Substitutions in a minibinder against BioD

The target is the ATP-dependent dethiobiotin synthetase BioD of Rhodopseudomonas palustris.

Target sequence: MTPRIVVTGTDTDIGKTVFSAGLAGFLQASYWKPVQAGLDGGTDSSRVAALSGLPPQRILPERFRLNTPASPHLAAQIDGVRIELDALDVPQIAGSLVIEGAGGLMVPLNSDTLYIDVFARWNLPVVLCARTALGTINHALLSVEALRRRGIPICGIAFIGDDHRDSEDIICAIGQVRRLGRLPRLDPLDRHTLQAAFKTSFNREDFTS

Starting binder sequence: LSLDELPPEDATAEEAWAHMMRVNTALMRDRIESGGEPSPDGRALDAQANRLDPQWAEAFRRRR

Co-folded model of the target and the binder:
Amino acid sequence: MTPRIVVTGTDTDIGKTVFSAGLAGFLQASYWKPVQAGLDGGTDSSRVAALSGLPPQRILPERFRLNTPASPHLAAQIDGVRIELDALDVPQIAGSLVIEGAGGLMVPLNSDTLYIDVFARWNLPVVLCARTALGTINHALLSVEALRRRGIPICGIAFIGDDHRDSEDIICAIGQVRRLGRLPRLDPLDRHTLQAAFKTSFNREDFTS
Amino acid sequence: LSLDELPPEDATAEEAWAHMMRVNTALMRDRIESGGEPSPDGRALDAQANRLDPQWAEAFRRRR
């Protein structure tokens, strides 16, 4: 099985890039970040290069490399480009693929398009990343509703952070979505600790169905 | 075609993709070897990737 999976989140700064790096290594997949906003201090692809254990040719070029660390629509406007829906069609590559989206679903790409519209166009299974902090139940359930309203397949929810199993369980029960697992806080965070965490925290079969 | 060159304007999408992949693979190798921080060669590859972006985008659009 050669899964193609979209990784998105309930919000920014929840650990999607670390999760995407671990997942890409776990599935021995290619990795693609279609839109990078902000180039100073490194890119999400650079972080995946450091953390995933993937060979360099499995880390695909971004479709848009935008200079300003802002929401994609604003970064694109500042750079004088427009991110059109069909410009983000998935590249034809062999094997499994992990696509990292933005820090949420309702993220504008231009005045007419949200990133969730791109996810709907791709019609690929989505892993929704959610932190385990207070307030995540509301954000996770709203995200599930938004995905379902648009007919987007949901692979499941991956939790990121410290154990809060009661919240994780109620989200998955009410949302009627699979709990994929939880990526704990790692210290140190490197490719070896990330690989080990994925082997203990996730089941590969959950991403291939 | 050298990593610091641009493909011709009439390059096929496949040719433009192959060149971008070569540049990007070199860039990602630099990040792997440096632990995520760019080397001087890596900064040159960043600049090259930025120059290729408009040509790659145009060739990629033609594939559709």

All structures and outcomes here come from computation, and none reflects a measured affinity.

The first round takes the starting binder as the reference and alters its first helix: T to F at position 25, D to L at position 30 and R to L at position 31. T25 rests on target P56 and Q57, D30 has no stable partner, and R31 hydrogen bonds to target S46. The combination is predicted to be strongly deleterious. No reliable binding arrangement emerges. An aromatic ring may be too bulky at position 25, but the substitutions cannot be judged separately.

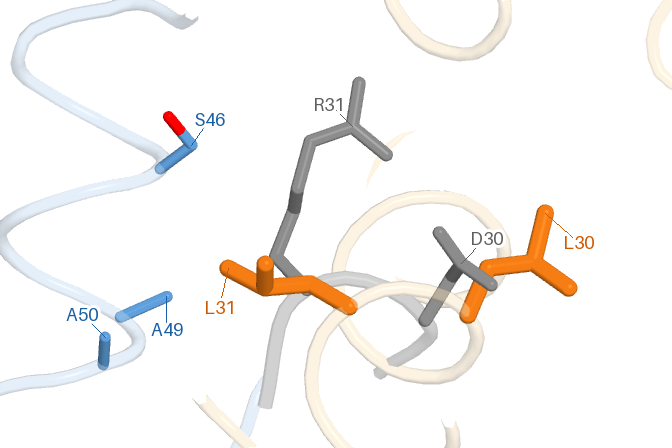
R to L at position 31 and D to L at position 30 near target S46, A49 and A50, with old side chains gray, new ones orange and target residues blue. The close-ups each come from a single predicted structure, whose polar contacts are dashed; a bond that most other predictions lack is treated as absent in the text.

The second round makes N to L at position 24, R to Q at position 31 and I to L at position 32, on the same helix. N24 hydrogen bonds to the backbone of target I59 and touches P61, R31 bonds to target S46, and I32 lies against target A49 and P56. The predicted effect is strongly deleterious. The binder cannot be placed with confidence, so no contacts are available to explain the loss.

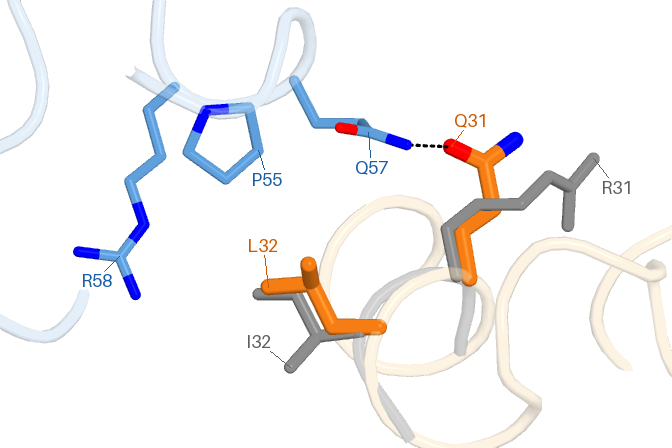
I to L at position 32 and R to Q at position 31, with the old binder overlaid on the new pose near target P55, Q57 and R58.

The third round alters the second helix: A to L at position 49, D to S at position 53 and R to D at position 61. A49 touches target R65, D53 grazes target R63, F64 and R65, and R61 makes no lasting contact. The set is predicted to be strongly beneficial and becomes the reference. L49 lies against target R65, S53 only brushes it, and D61 has no stable partner. Leucine may cover more of the arginine's aliphatic stem, though these modest contact changes do not explain so large a gain.

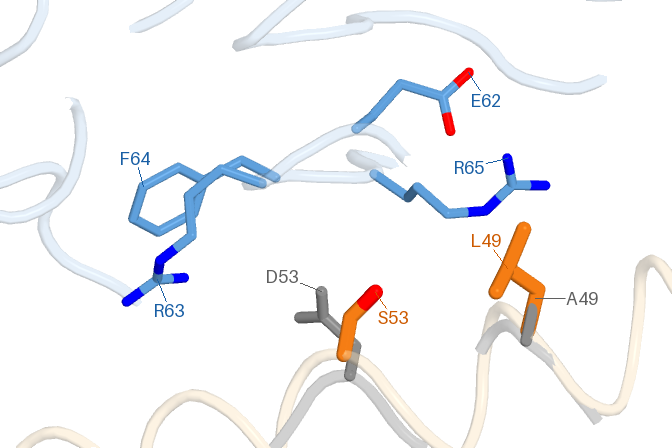
D to S at position 53 and A to L at position 49 beside target E62, R63, F64 and R65.

The fourth round makes R to L at position 31 alone, replacing the hydrogen bond partner of target S46. This is predicted to be beneficial and is carried forward. L31 still lies against S46, and binder R64 gains a contact with target E84. The hydrogen bond appears dispensable, and a compact nonpolar side chain may fit here at less cost than a flexible, charged one. The first round's loss therefore probably involves its other substitutions.

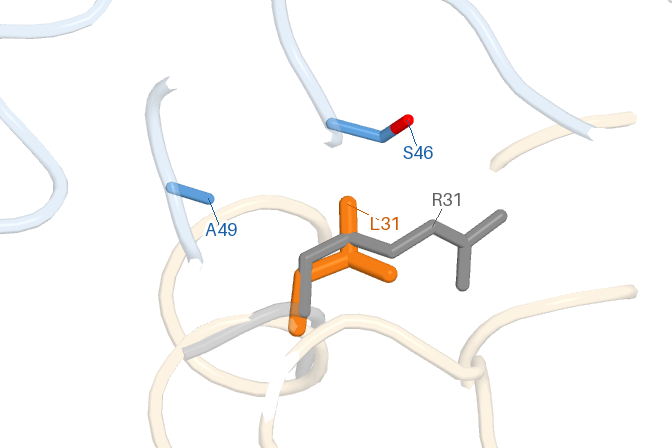
R to L at position 31 beside target S46 and A49.

The fifth round makes G to S at position 42, a second-helix site without stable target contact. It is predicted to be deleterious, and glycine stays. S42 also finds no partner, while binder S53 loses a hydrogen bond that it makes in the reference to the backbone of target R63, and binder W56 leaves target A87. The effect seems indirect, perhaps through the seating of the helix.

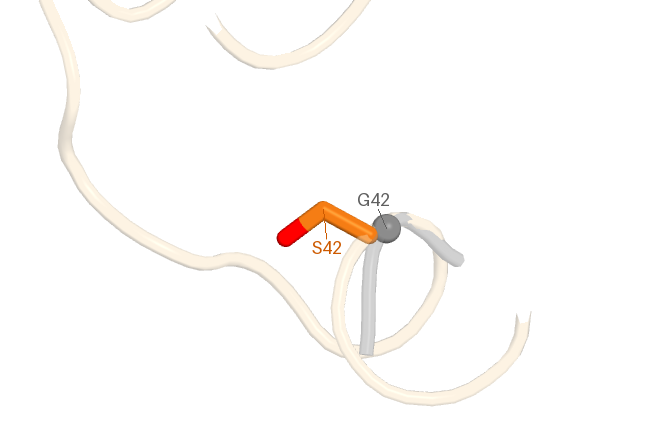
G to S at position 42, with no target residue near enough to draw.

The sixth round combines T to H at position 25, L to N at position 31 and R to H at position 64. T25 touches target P56 and Q57, and L31 touches target S46. R64, at the binder's C terminus, contacts target E84 and forms a salt bridge with D86. The result is predicted to be strongly deleterious. The binder shifts: H64 bonds to the backbone of target D89 and V90, H25 keeps only P56, and N31 stays on S46. Binder W17 loses target P61 and R63. The disturbance across both helices may explain the cost, but no single cause is isolated.

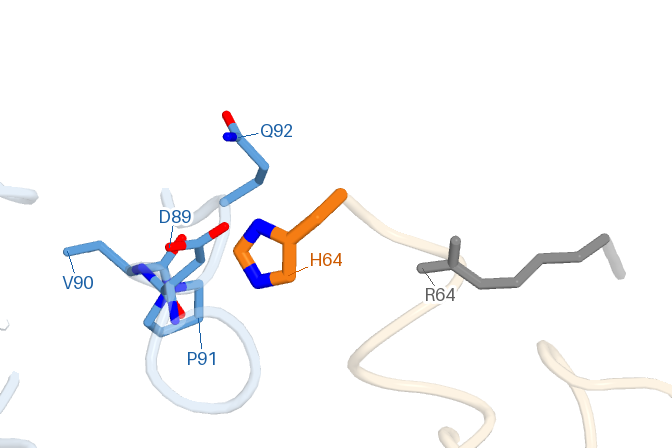
R to H at position 64, with the old binder overlaid on the new pose near target D89, V90, P91 and Q92.

The seventh round makes T to L at position 25, Q to N at position 48 and F to H at position 60. T25 meets target P56 and Q57; on the second helix, Q48 has no stable partner and F60 covers target D86 and A87. The changes are predicted to be neutral, and the reference stands. L25 and H60 keep the same partners, although binder M28 loses target S45. Both positions seem to allow some change in polarity.

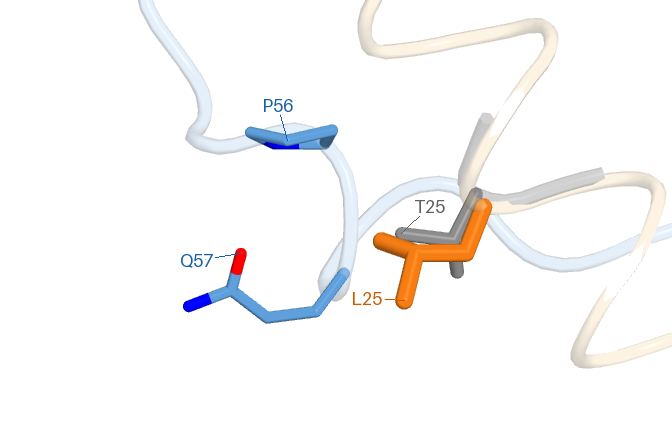
T to L at position 25 beside target P56 and Q57.

The eighth round brings R to M at position 29, S to L at position 53 and F to I at position 60. R29, on the first helix, touches target P56. S53 hydrogen bonds to the backbone of target R63 and R65, and F60 covers target D86 and A87. This variant is predicted to be deleterious. M29 keeps P56 and L53 touches R65, but I60 disengages, and binder W56 loses target F64 and A87. Leucine cannot supply serine's side-chain hydrogen bonds, which plausibly contributes.

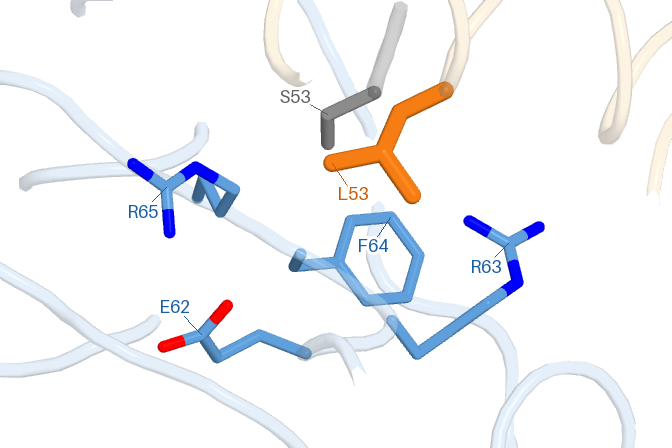
S to L at position 53 beside target E62, R63, F64 and R65.

The ninth round makes A to V at position 16 and R to A at position 29 in the first helix, and D to E at position 41 in the second. Only R29 has a steady contact, with target P56. Together they are predicted to be slightly beneficial, and all enter the reference. A29 still reaches P56, V16 and E41 have no stable partners, and binder R64 loses target E84. The contacts leave the small gain unexplained.

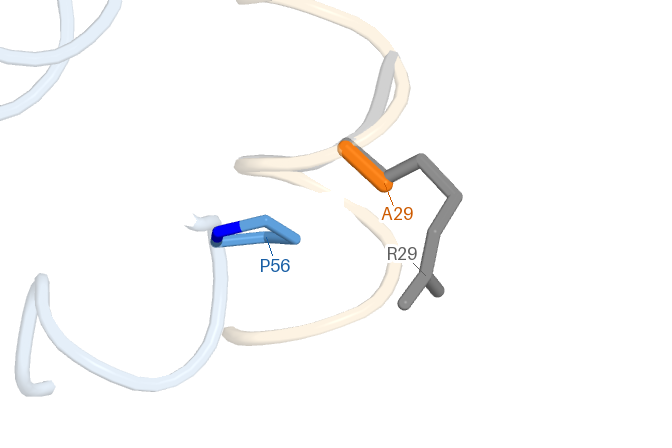
R to A at position 29 beside target P56.

The tenth round makes N to Y at position 24, M to I at position 28 and F to G at position 60. N24 bonds to the backbone of target I59, M28, a turn further along, spans target S45, P56 and I59, and F60 covers target D86 and A87. The outcome is predicted to be strongly deleterious. In a shifted pose, Y24 lies along target I59 to E62 and bonds to E62, I28 misses S45, and G60 has no steady contact. Binder W17, M20 and L31 also lose contacts. The rigid ring may displace the first helix, and glycine may loosen the second.

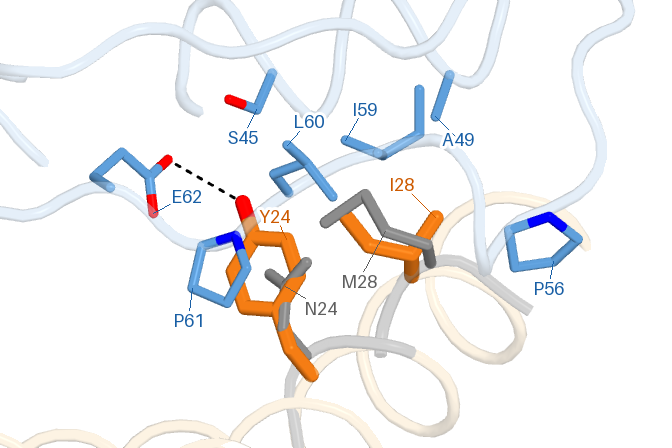
N to Y at position 24 and M to I at position 28 near target S45, P56 and I59 to E62.

The eleventh round combines L to M at position 1, W to Y at position 56 and F to V at position 60. The N-terminal L1 has no stable partner, W56 on the second helix lies on target R63, F64 and A87, and F60 meets target D86 and A87. The predicted effect is neutral, and nothing is retained. Y56 contacts only target R63 but adds a hydrogen bond to it, which may offset the lost packing. V60 keeps the partners of phenylalanine.

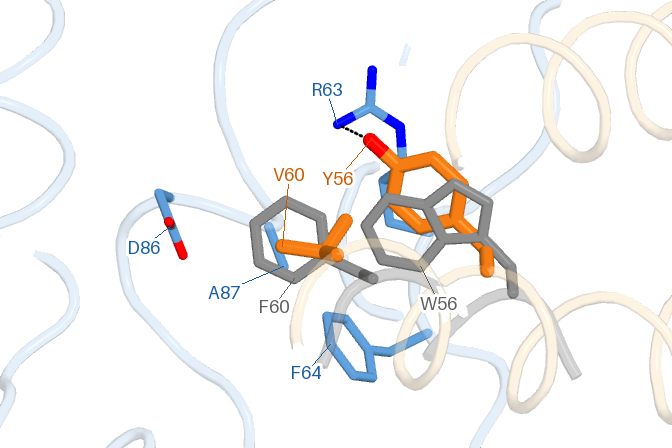
W to Y at position 56 and F to V at position 60 beside target R63, F64, D86 and A87.

The twelfth round makes N to M at position 24, F to W at position 60 and D to K at position 61. N24 engages target I59 and P61, F60 covers target D86 and A87, and D61 grazes target E84. These are predicted to be neutral, leaving the reference unchanged. M24 lies along target I59, L60 and P61, W60 keeps D86 and A87, and K61 has no lasting contact. Flexible methionine may replace the backbone hydrogen bond with packing in a way that branched leucine and bulky tyrosine cannot.

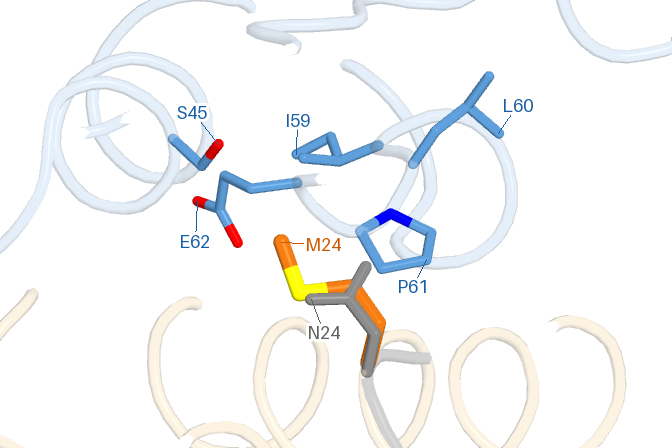
N to M at position 24 near target S45 and I59 to E62.

The thirteenth round makes M to Y at position 21, W to E at position 56 and F to M at position 60. M21, on the first helix, touches target L60 and P61, while W56 and F60 together cover target R63, F64, D86 and A87. The set is predicted to be neutral and is not kept. Y21 touches target L60 and bonds to the backbone of Q57, E56 forms a salt bridge with target R63, and M60 retains A87. The new polar interactions may balance the lost packing and the loss of the bond from binder S53 to target R63.

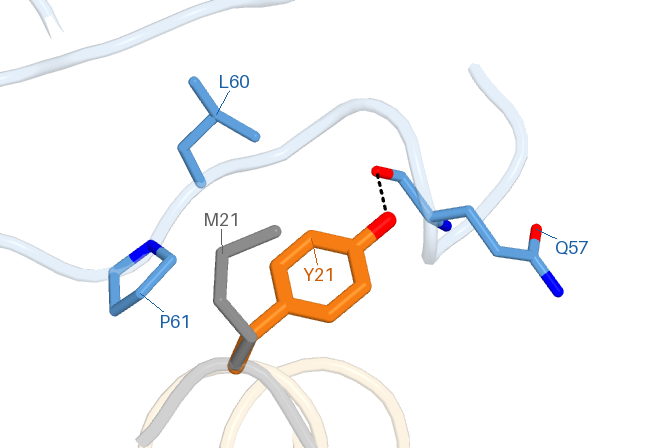
M to Y at position 21 beside target Q57, L60 and P61.

The fourteenth round makes only M to R at position 21, where methionine rests on target L60 and P61. The substitution is predicted to be neutral, so M21 remains. R21 keeps P61 alone, and binder R64 regains target E84. Arginine's aliphatic stem probably substitutes for part of the methionine.

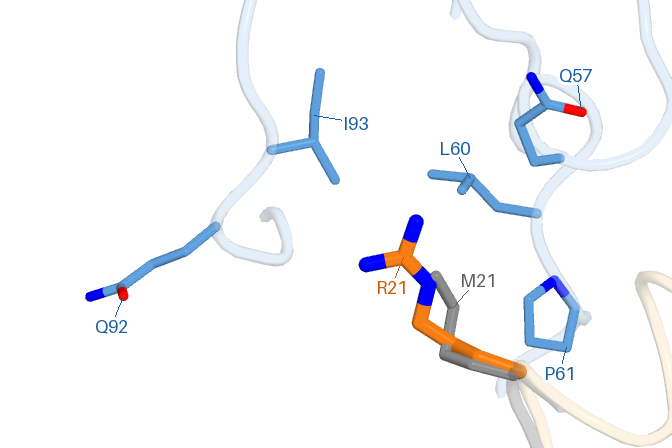
M to R at position 21 near target Q57, L60, P61, Q92 and I93.

The fifteenth round brings A to V at position 29, G to V at position 35 and A to W at position 57. A29 touches target P56, G35 in the connecting loop grazes target A50, and A57 on the second helix meets target F64. The variant is predicted to be neutral and is set aside. V29 keeps P56, V35 settles on A50, and W57 reaches target F64, L66 and V81 while bonding to the backbone of target R63. These gains may be cancelled as binder M28 loses target S45 and binder R64 loses its salt bridge to target D86.

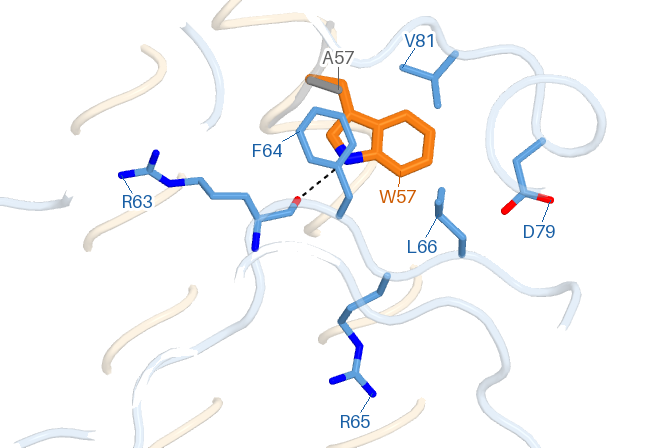
A to W at position 57 near target R63 to L66, D79 and V81.

The sixteenth round makes W to F at position 17, M to N at position 20 and L to W at position 49. On the first helix, W17 spans target P61, R63 and P91, and M20 touches P61; on the second, L49 lies against target R65. The combination is predicted to be strongly deleterious. F17 has no stable contact, N20 only brushes P61, and W49 spreads over target P61, E62 and R65. Binder N50 and S53 lose hydrogen bonds to target R65 and R63, respectively. Reduced first-helix packing on P61 and crowding by W49 are both plausible causes.

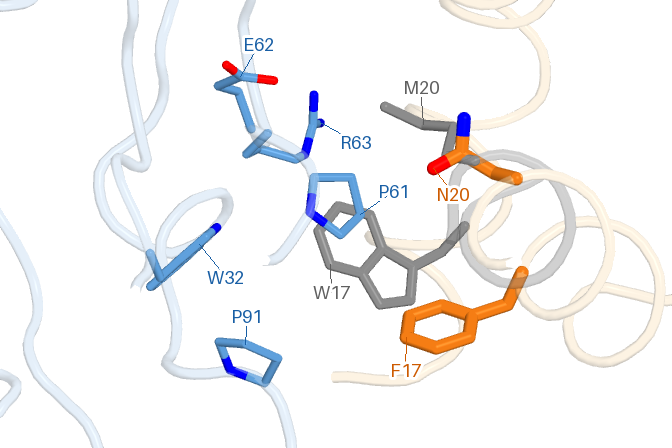
W to F at position 17 and M to N at position 20 near target W32, P61, E62, R63 and P91.

The best design is the reference established in the ninth round. It carries V16, A29, L31, E41, L49, S53 and D61, a set predicted to be strongly beneficial relative to the start, and its interface is modelled with confidence.

Final binder sequence: LSLDELPPEDATAEEVWAHMMRVNTALMADLIESGGEPSPEGRALDAQLNRLSPQWAEAFDRRR

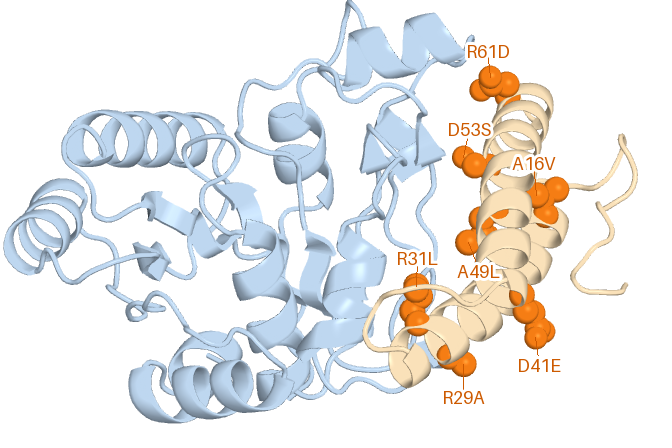
The whole final complex, with the target pale blue, the binder pale orange and side chains that differ from the start as orange spheres.

The predictions favor a largely nonpolar first helix. Binder W17, M20 and M21 gather around target P61, binder T25, M28, A29 and I32 surround target P56, and binder N24 bonds to the backbone of target I59. Leucine in place of arginine at position 31, against target S46, is the only gain traced to a single substitution. Position 21 accepts arginine or tyrosine, and methionine at 24 and leucine at 25 are tolerated in combination with other changes.

On the second helix, the predictions favor mixed chemistry around target R65: an acidic D46 for a salt bridge, N50 for a hydrogen bond, an aliphatic L49 for packing, and a small polar S53 to reach the target backbone. Binder W56, A57 and F60 extend the packing over target R63, F64, D86 and A87, with considerable freedom of side chain, and binder R63 and R64 pair their positive charges with target D86.

The predictions disfavor serine in place of glycine at position 42. Less certainly, because these changes come in groups, they argue against shrinking W17 and M20, leucine or tyrosine at 24, rings at 25, tryptophan at 49, leucine at 53, glycine or isoleucine at 60, and histidine at 64. Added contacts bring no predicted advantage in these variants when existing ones are lost in exchange.